Mutating a minibinder against general stress protein 26

The surface covered by this binder combines exposed hydrophobic side chains, including a tryptophan and a leucine, with charged helices and polar loops. It belongs to a putative stress protein (general stress protein 26) from Bacteroidota. All structures and binding outcomes here were predicted by computer, not measured.

Target sequence: MTVDFLYEFISKNKYAVLSTVTVDGLPESAVVGIAITTDLRIIFDTLSTSRKYQNLINNPSIAFVIGWDGEQTIQYEGTAKIPDEKELEELLQIYFNVFPDGKDRKENWKDIAYFSVSPRWIRYSDFNVPVTIEEIRF

Starting binder, 76 residues: GMTLDEVIAKVKSLAKRYVEDGDEDAKREAETTIANFLSDLRDAGKSLDEIHDATRKIMQSLDPEARAAFMFHFND

Folding the sequences together gives this model.
């Protein structure tokens, strides 16, 4: 299993379940639209009025489940941050290719916010025969 | 700014155009209307619970197809 393989698999999945942690250590999950870079960073947008935004400001640890069809899934754990202007400009080119309506949100939504996620650990699982479970640490 | 009742009326009308006619501009305008109303509530000092309550009331006013169309940006 290579970084290129993970990129190709993840890039087929526009939506993922993210999990964040409250100040009290409780897990909370939501669906978000994602885009991925070739070095496996994830960008997504969210409203700064949301719980997921507050959770990530307080605790940048984040987990994703990406894809669940065909007995295959990705578990992705990483660290979120608010990208600086230069990184955001680069990541938005990728994000808008996946979500063209994101341009409208960037222009018109007062509280749209963006997170960039760097991977710490990724596991690919394929339960078709022959069963494959492989992981990368970063 | 708009009141909650005004937001509900506007969003219901736009959502109907999207569901019945496939009007993607109406969908985007509805989403923007909701998102910025929530921003206005925070700017007015409303708590996160009050903002979530407003979201629930807006979504409860909509038909099932409209709720499904808007859930991804407003699920929390």
């Amino acid at each position: 299993m290579t970084v290129d393989f993970l990129y190709e698999f993840i890039s087929k999945n526009k939506y993922a379940v993210l999990s964040t942690v409250t100040v009290d250590g409780l897990p909370e999950s939501a669906v978000v639209g994602i885009a991925i870079t070739t070095d496996l960073r994830i960008i997504f947008d969210t409203l700064s009025t949301s719980r997921k935004y507050q959770n990530l400001i307080n605790n940048p640890s984040i987990a994703f489940v990406i894809g669940w069809d065909g007995e295959q899934t990705i578990q992705y754990e990483g660290t979120a941050k608010i990208p600086d202007e230069k990184e955001l400009e680069e990541l938005l080119q990728i994000y808008f290719n996946v979500f063209p309506d994101g341009k409208d949100r960037k222009e018109n939504w007062k509280d749209i916010a963006y997170f960039s996620v760097s991977p710490r650990w990724i596991r690919y699982s394929d339960f078709n025969v022959p069963v494959t479970i492989e992981e990368i640490r970063f | 700014g708009m009141t909650l009742d005004e937001v509900i009326a506007k969003v219901k009308s736009l959502a109907k155009r999207y569901v019945e006619d496939g009007d993607e501009d109406a969908k985007r305008e509805a989403e923007t209307t909701i998102a910025n109303f929530l921003s206005d509530l925070r700017d007015a000092g409303k708590s996160l619970d009050e903002i979530h309550d407003a979201t629930r009331k807006i979504m409860q006013s909509l038909d099932p197809e409209a709720r499904a169309a808007f859930m991804f940006h407003f699920n929390d």

In the starting model, the binder's second helix lay against target L47 and the stretch from target D101 to D111. Its third helix touched target R51, while its fourth helix and tail reached target Y15, V31, W109 and their neighbors. Each candidate was made by mutating the best binder so far, called the incumbent.

F74M, in the fourth helix, gave a poorer predicted binder and was dropped. The phenylalanine had rested against target L47 and W109, whereas methionine only grazed W109. A few contacts appeared elsewhere, but a flat ring probably filled this hydrophobic patch better than a flexible chain.

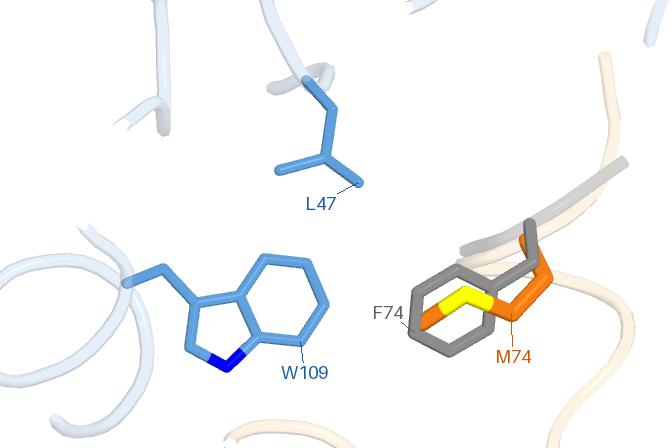
F74M beside target L47 and W109, with the old side chain in gray, the new one in orange and target residues in blue. Here and below, any dashes link polar atoms that lie close in one sampled model; the text counts only contacts that most of the models share.

H73R, one position earlier, left predicted binding about the same, so the incumbent stayed. Both side chains lay against target R105 and W109. Arginine added salt bridges to target D45 and D101, but replaced histidine's hydrogen bond to R105 with a close approach of two positive charges. Attraction and repulsion may have cancelled.

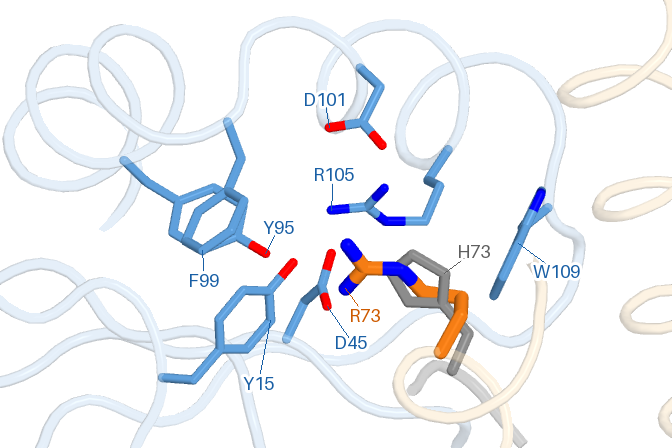
H73R among target residues including D45, D101, R105 and W109.

H73N was predicted to stabilize the complex and became the incumbent. Asparagine lost the hydrogen bond to target R105 but stayed in contact with both R105 and W109, and binder R28 gained a salt bridge to target D101. A small neutral side chain may fit this charged corner more easily than histidine or arginine.

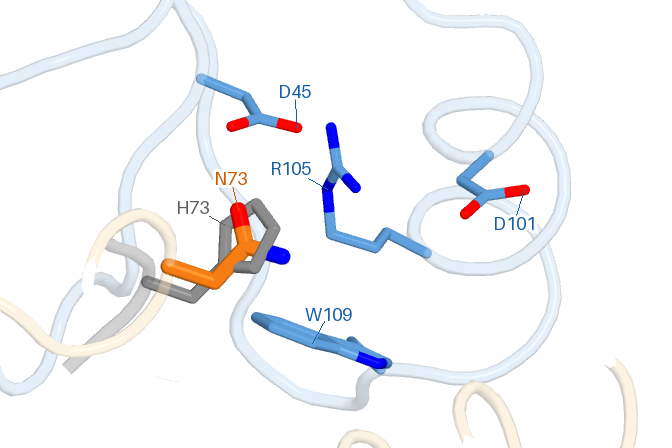
H73N with target D45, D101, R105 and W109.

The candidate combining K27P, L48E and F72Q was a far poorer predicted binder and was discarded. In the fourth helix, glutamine gave up the ring's packing against target Y15 and V31. Binder positions 27 and 48 had only brushed the target, but proline can disrupt a helix, and neighboring binder R28 lost its salt bridge to target D101. Lost packing and helix strain could both have contributed.

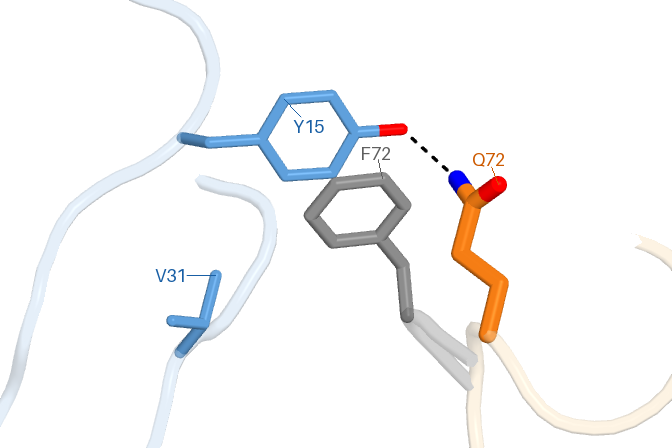
F72Q beside target Y15 and V31.

D25K, in the second helix, made no appreciable difference to predicted binding and was not kept. Neither side chain had a lasting contact with the target, which probably explains why a full charge reversal was tolerated.

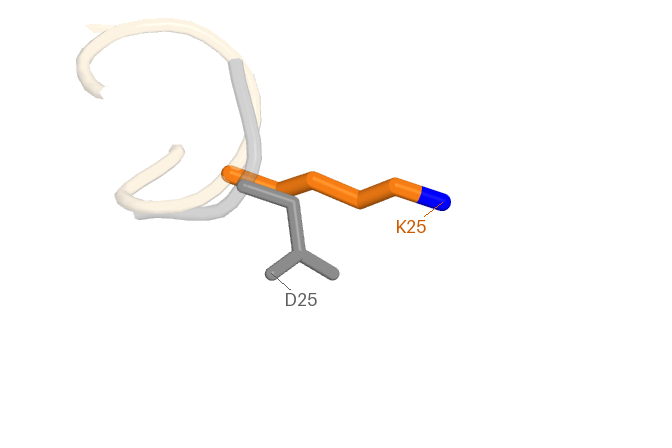
D25K, with no target residue near enough to be drawn.

R28K was also neutral for predicted binding, and the incumbent stood. Lysine at this second-helix position still lay against target D104 but lost arginine's packing and salt bridge with target D101. That bridge apparently added little, as is common for charge pairs exposed to water, so it is a doubtful explanation for the earlier gain from H73N.

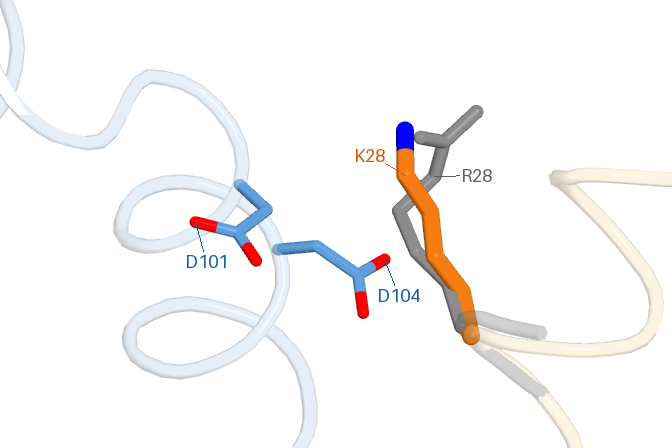
R28K beside target D101 and D104.

E31M, in the second helix, produced a better predicted binder and was carried forward with H73N. Glutamate and methionine both touched target W109, but methionine offers the indole ring a nonpolar surface without the cost of pulling water off a charge. That is a plausible source of the gain. Binder T32 also acquired a hydrogen bond to target D104.

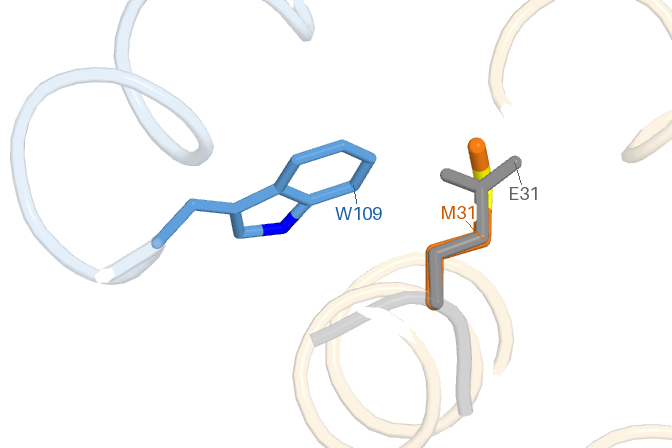
E31M next to target W109.

Together, K27Y, R28Y and D76V were predicted to destabilize the complex greatly, and none was retained. Binder K27 and R28 had by then both formed salt bridges with target D101, which the tyrosines could contact but not pair with by charge. At the tail, valine lost aspartate's salt bridge to target R51 and its packing against target S50 and R51, leaving a hydrogen bond between backbones. Removing several charge pairs at once may have been too costly.

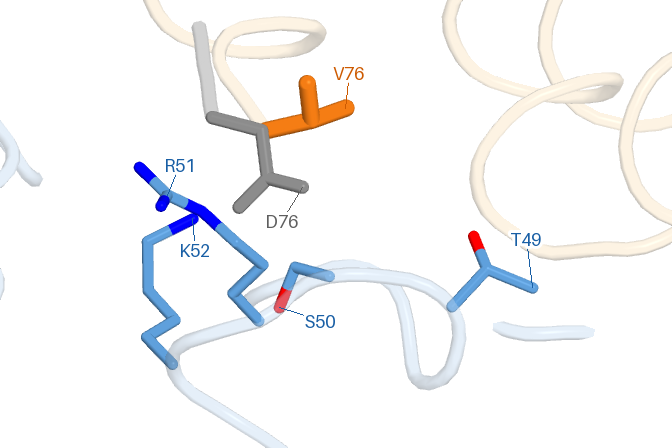
D76V with target T49, S50, R51 and K52.

A35M, L48T and F72Y made a much poorer predicted binder, leaving the incumbent in place. Methionine extended alanine's contact with target W109 to target L47 and D111, threonine lost leucine's contact with target R51, and tyrosine kept the same partners as phenylalanine. Meanwhile binder F74 came away from target W109. The larger residue at position 35 may have crowded it out, though that mutation was never tried alone.

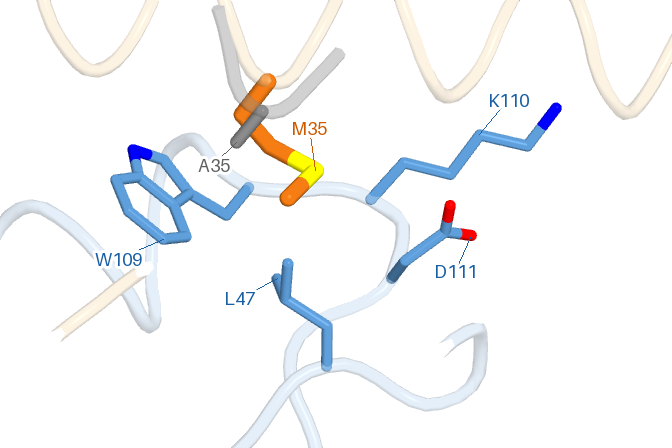
A35M among target L47, W109, K110 and D111.

The combination of R28K, L38G and D53E was predicted to stabilize the complex, and all three joined the incumbent. Lysine again gave up target D101. Binder L38, in the second helix, had only skimmed target L47 and T49, and glycine made no steady contact; neither did either acid at position 53 in the third helix. Elsewhere on that helix, binder L48 traded target R51 for T49, and binder H52 gained a hydrogen bond to the T49 backbone. The helices may have settled differently, but the contacts do not single out a cause.

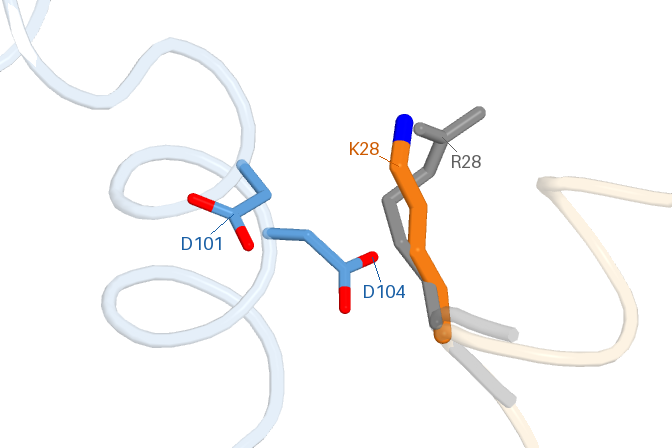
R28K with target D101 and D104.

With M31I, A35V and I51F, the next candidate was a far poorer predicted binder and was set aside. Isoleucine and valine still touched target W109, and valine added target L47, while phenylalanine lost a faint contact with target T49. Binder L48 and H52 both lost their hold on T49, and binder N73 left target R105. Beta-branched residues suit helices less well than methionine and alanine, and the added bulk may also have shifted the third helix.

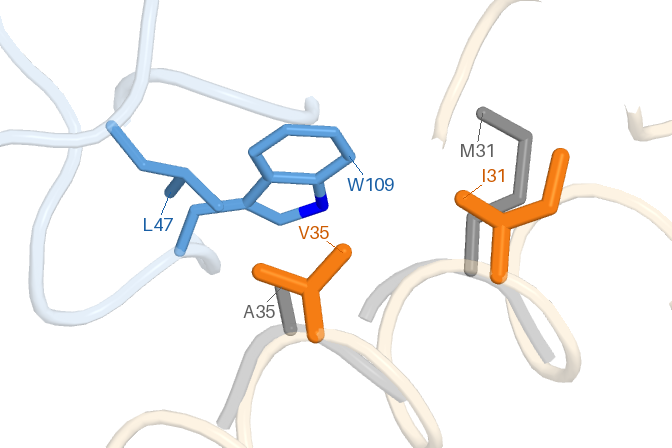
A35V and M31I beside target L47 and W109.

F74W was predicted to destabilize the complex and was not adopted. Tryptophan kept phenylalanine's contacts with target L47 and W109, and the tail gained interactions with target A30 and K52, but binder N73 lost its packing against target R105. The larger ring may have displaced its neighbors. Taken with F74M, this suggested a site sensitive to shape as well as hydrophobicity.

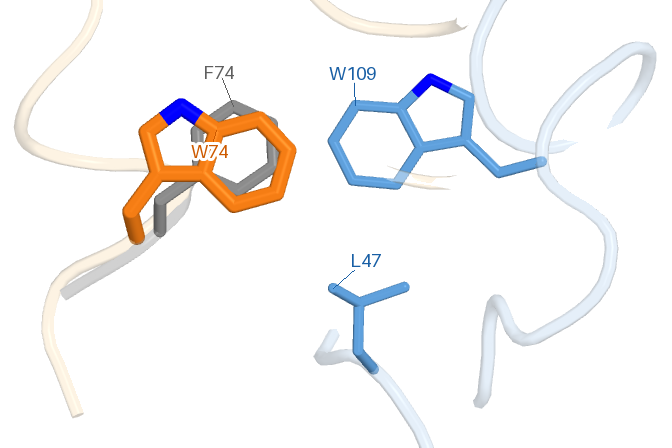
F74W against target L47 and W109.

Predicted binding was essentially unchanged by D40Y, so the incumbent kept its aspartate. The mutation removed a salt bridge from the second helix to target K110, and tyrosine found no regular partner in its place. This charge pair seemed dispensable on its own.

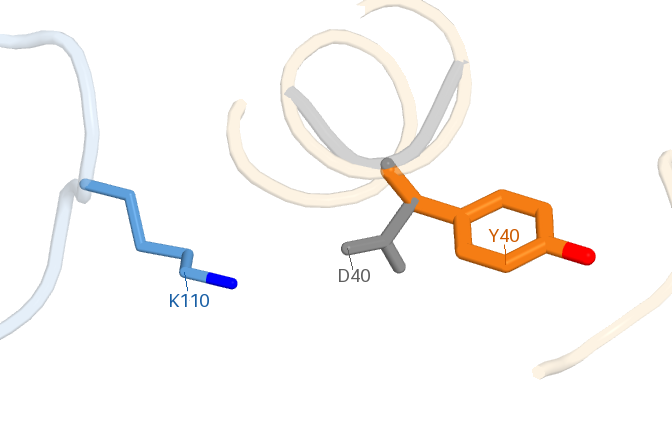
D40Y near target K110.

N36D, a turn earlier on that helix, yielded a poorer predicted binder and was dropped. Asparagine had hydrogen-bonded to the backbone of target N108 and K110 and leaned against K110, whereas aspartate hardly reached N108. The two are nearly the same size, but only the amide can donate hydrogen bonds to backbone carbonyls, which likely explains the difference.

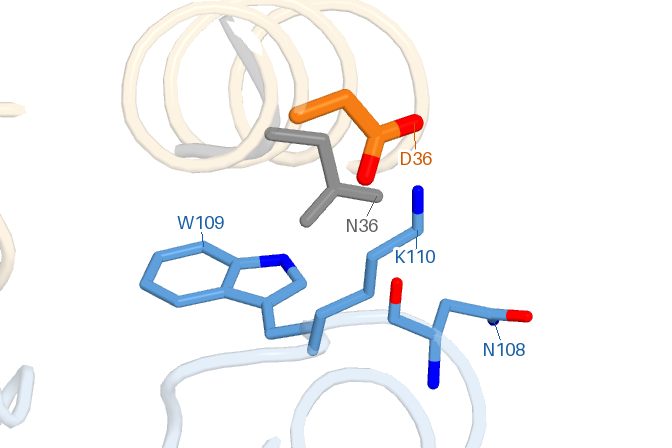
N36D with target N108, W109 and K110.

N36K, R42E and L48V were jointly predicted to destabilize the complex severely, and the incumbent remained. Lysine lost all of asparagine's contacts. Glutamate turned a salt bridge with target D111 into a meeting of negative charges, and valine retained only a trace of leucine's packing against target T49 and Q54. Any of these losses could have mattered.

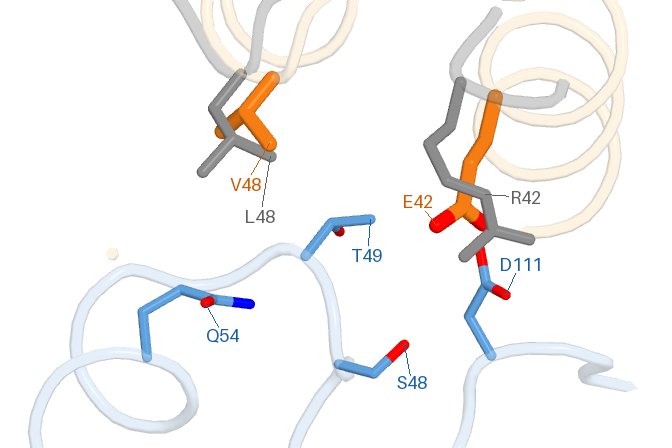
R42E and L48V with target S48, T49, Q54 and D111.

The candidate carrying M31F, N73D and D76Y was a poorer predicted binder and was not kept. Phenylalanine stayed on target W109, but aspartate at position 73 lost contact with target R105 and W109. The terminal tyrosine left target S50 and R51 for T46, L47, R105 and W109, while binder F72 moved off target Y15 and V31. This end of the binder had rearranged, and its new contacts apparently did not repay the loss of the old ones.

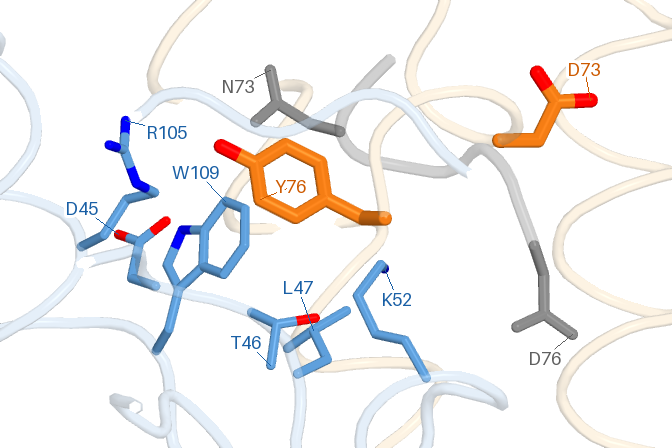
D76Y and N73D, with the old binder laid onto the new pose, near target D45, T46, L47, K52, R105 and W109.

S39Y, in the second helix, was predicted to destabilize the complex and was rejected. Serine had touched target K110 and hydrogen-bonded to target D111. Tyrosine lay against both but lost the hydrogen bond, perhaps because its hydroxyl sits too far from the helix to take serine's place.

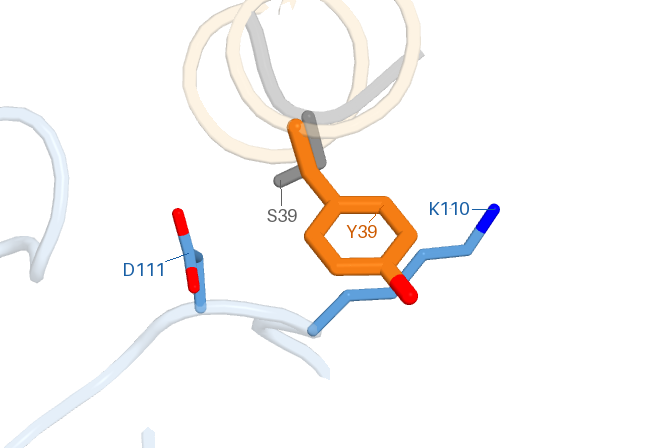
S39Y beside target K110 and D111.

The best design overall carried R28K, E31M, L38G, D53E and H73N. It was a far better predicted binder than the start, with a confidently modelled interface.

Final binder: GMTLDEVIAKVKSLAKRYVEDGDEDAKKEAMTTIANFGSDLRDAGKSLDEIHEATRKIMQSLDPEARAAFMFNFND

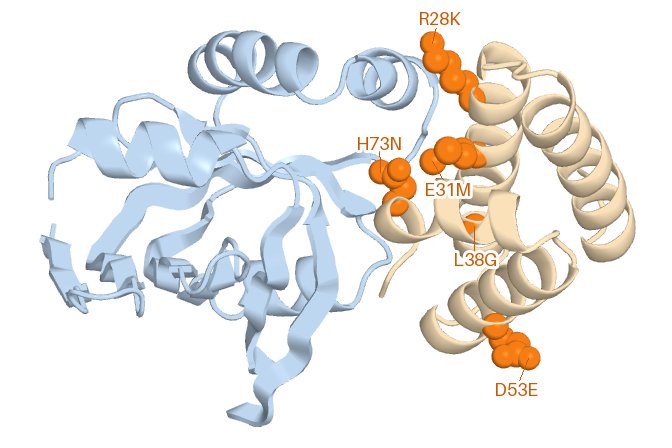
The final complex, with the target in pale blue, the binder in pale orange and the side chains that differ from the start as orange spheres.

The predictions favored a closely fitted nonpolar cover over target W109 and L47: methionine rather than glutamate at binder position 31, and phenylalanine rather than methionine or tryptophan at 74. Around it they favored compact, neutral polar side chains, with binder N73 against target R105, binder N36 bonded to the backbone of target N108 and K110, and binder S39 bonded to target D111.

Less certainly, because these positions changed only in groups, they favored keeping the binder's small A35, its F72 on target Y15 and V31, its L48 on target T49, and its R42 and D76 opposite target D111 and R51. Charge at binder positions 25 and 40 mattered little. The changes to avoid were those that altered the ring at 74 or removed the hydrogen bonds at 36 and 39, and probably also proline or beta-branched substitutions in the second helix and an acid facing target D111.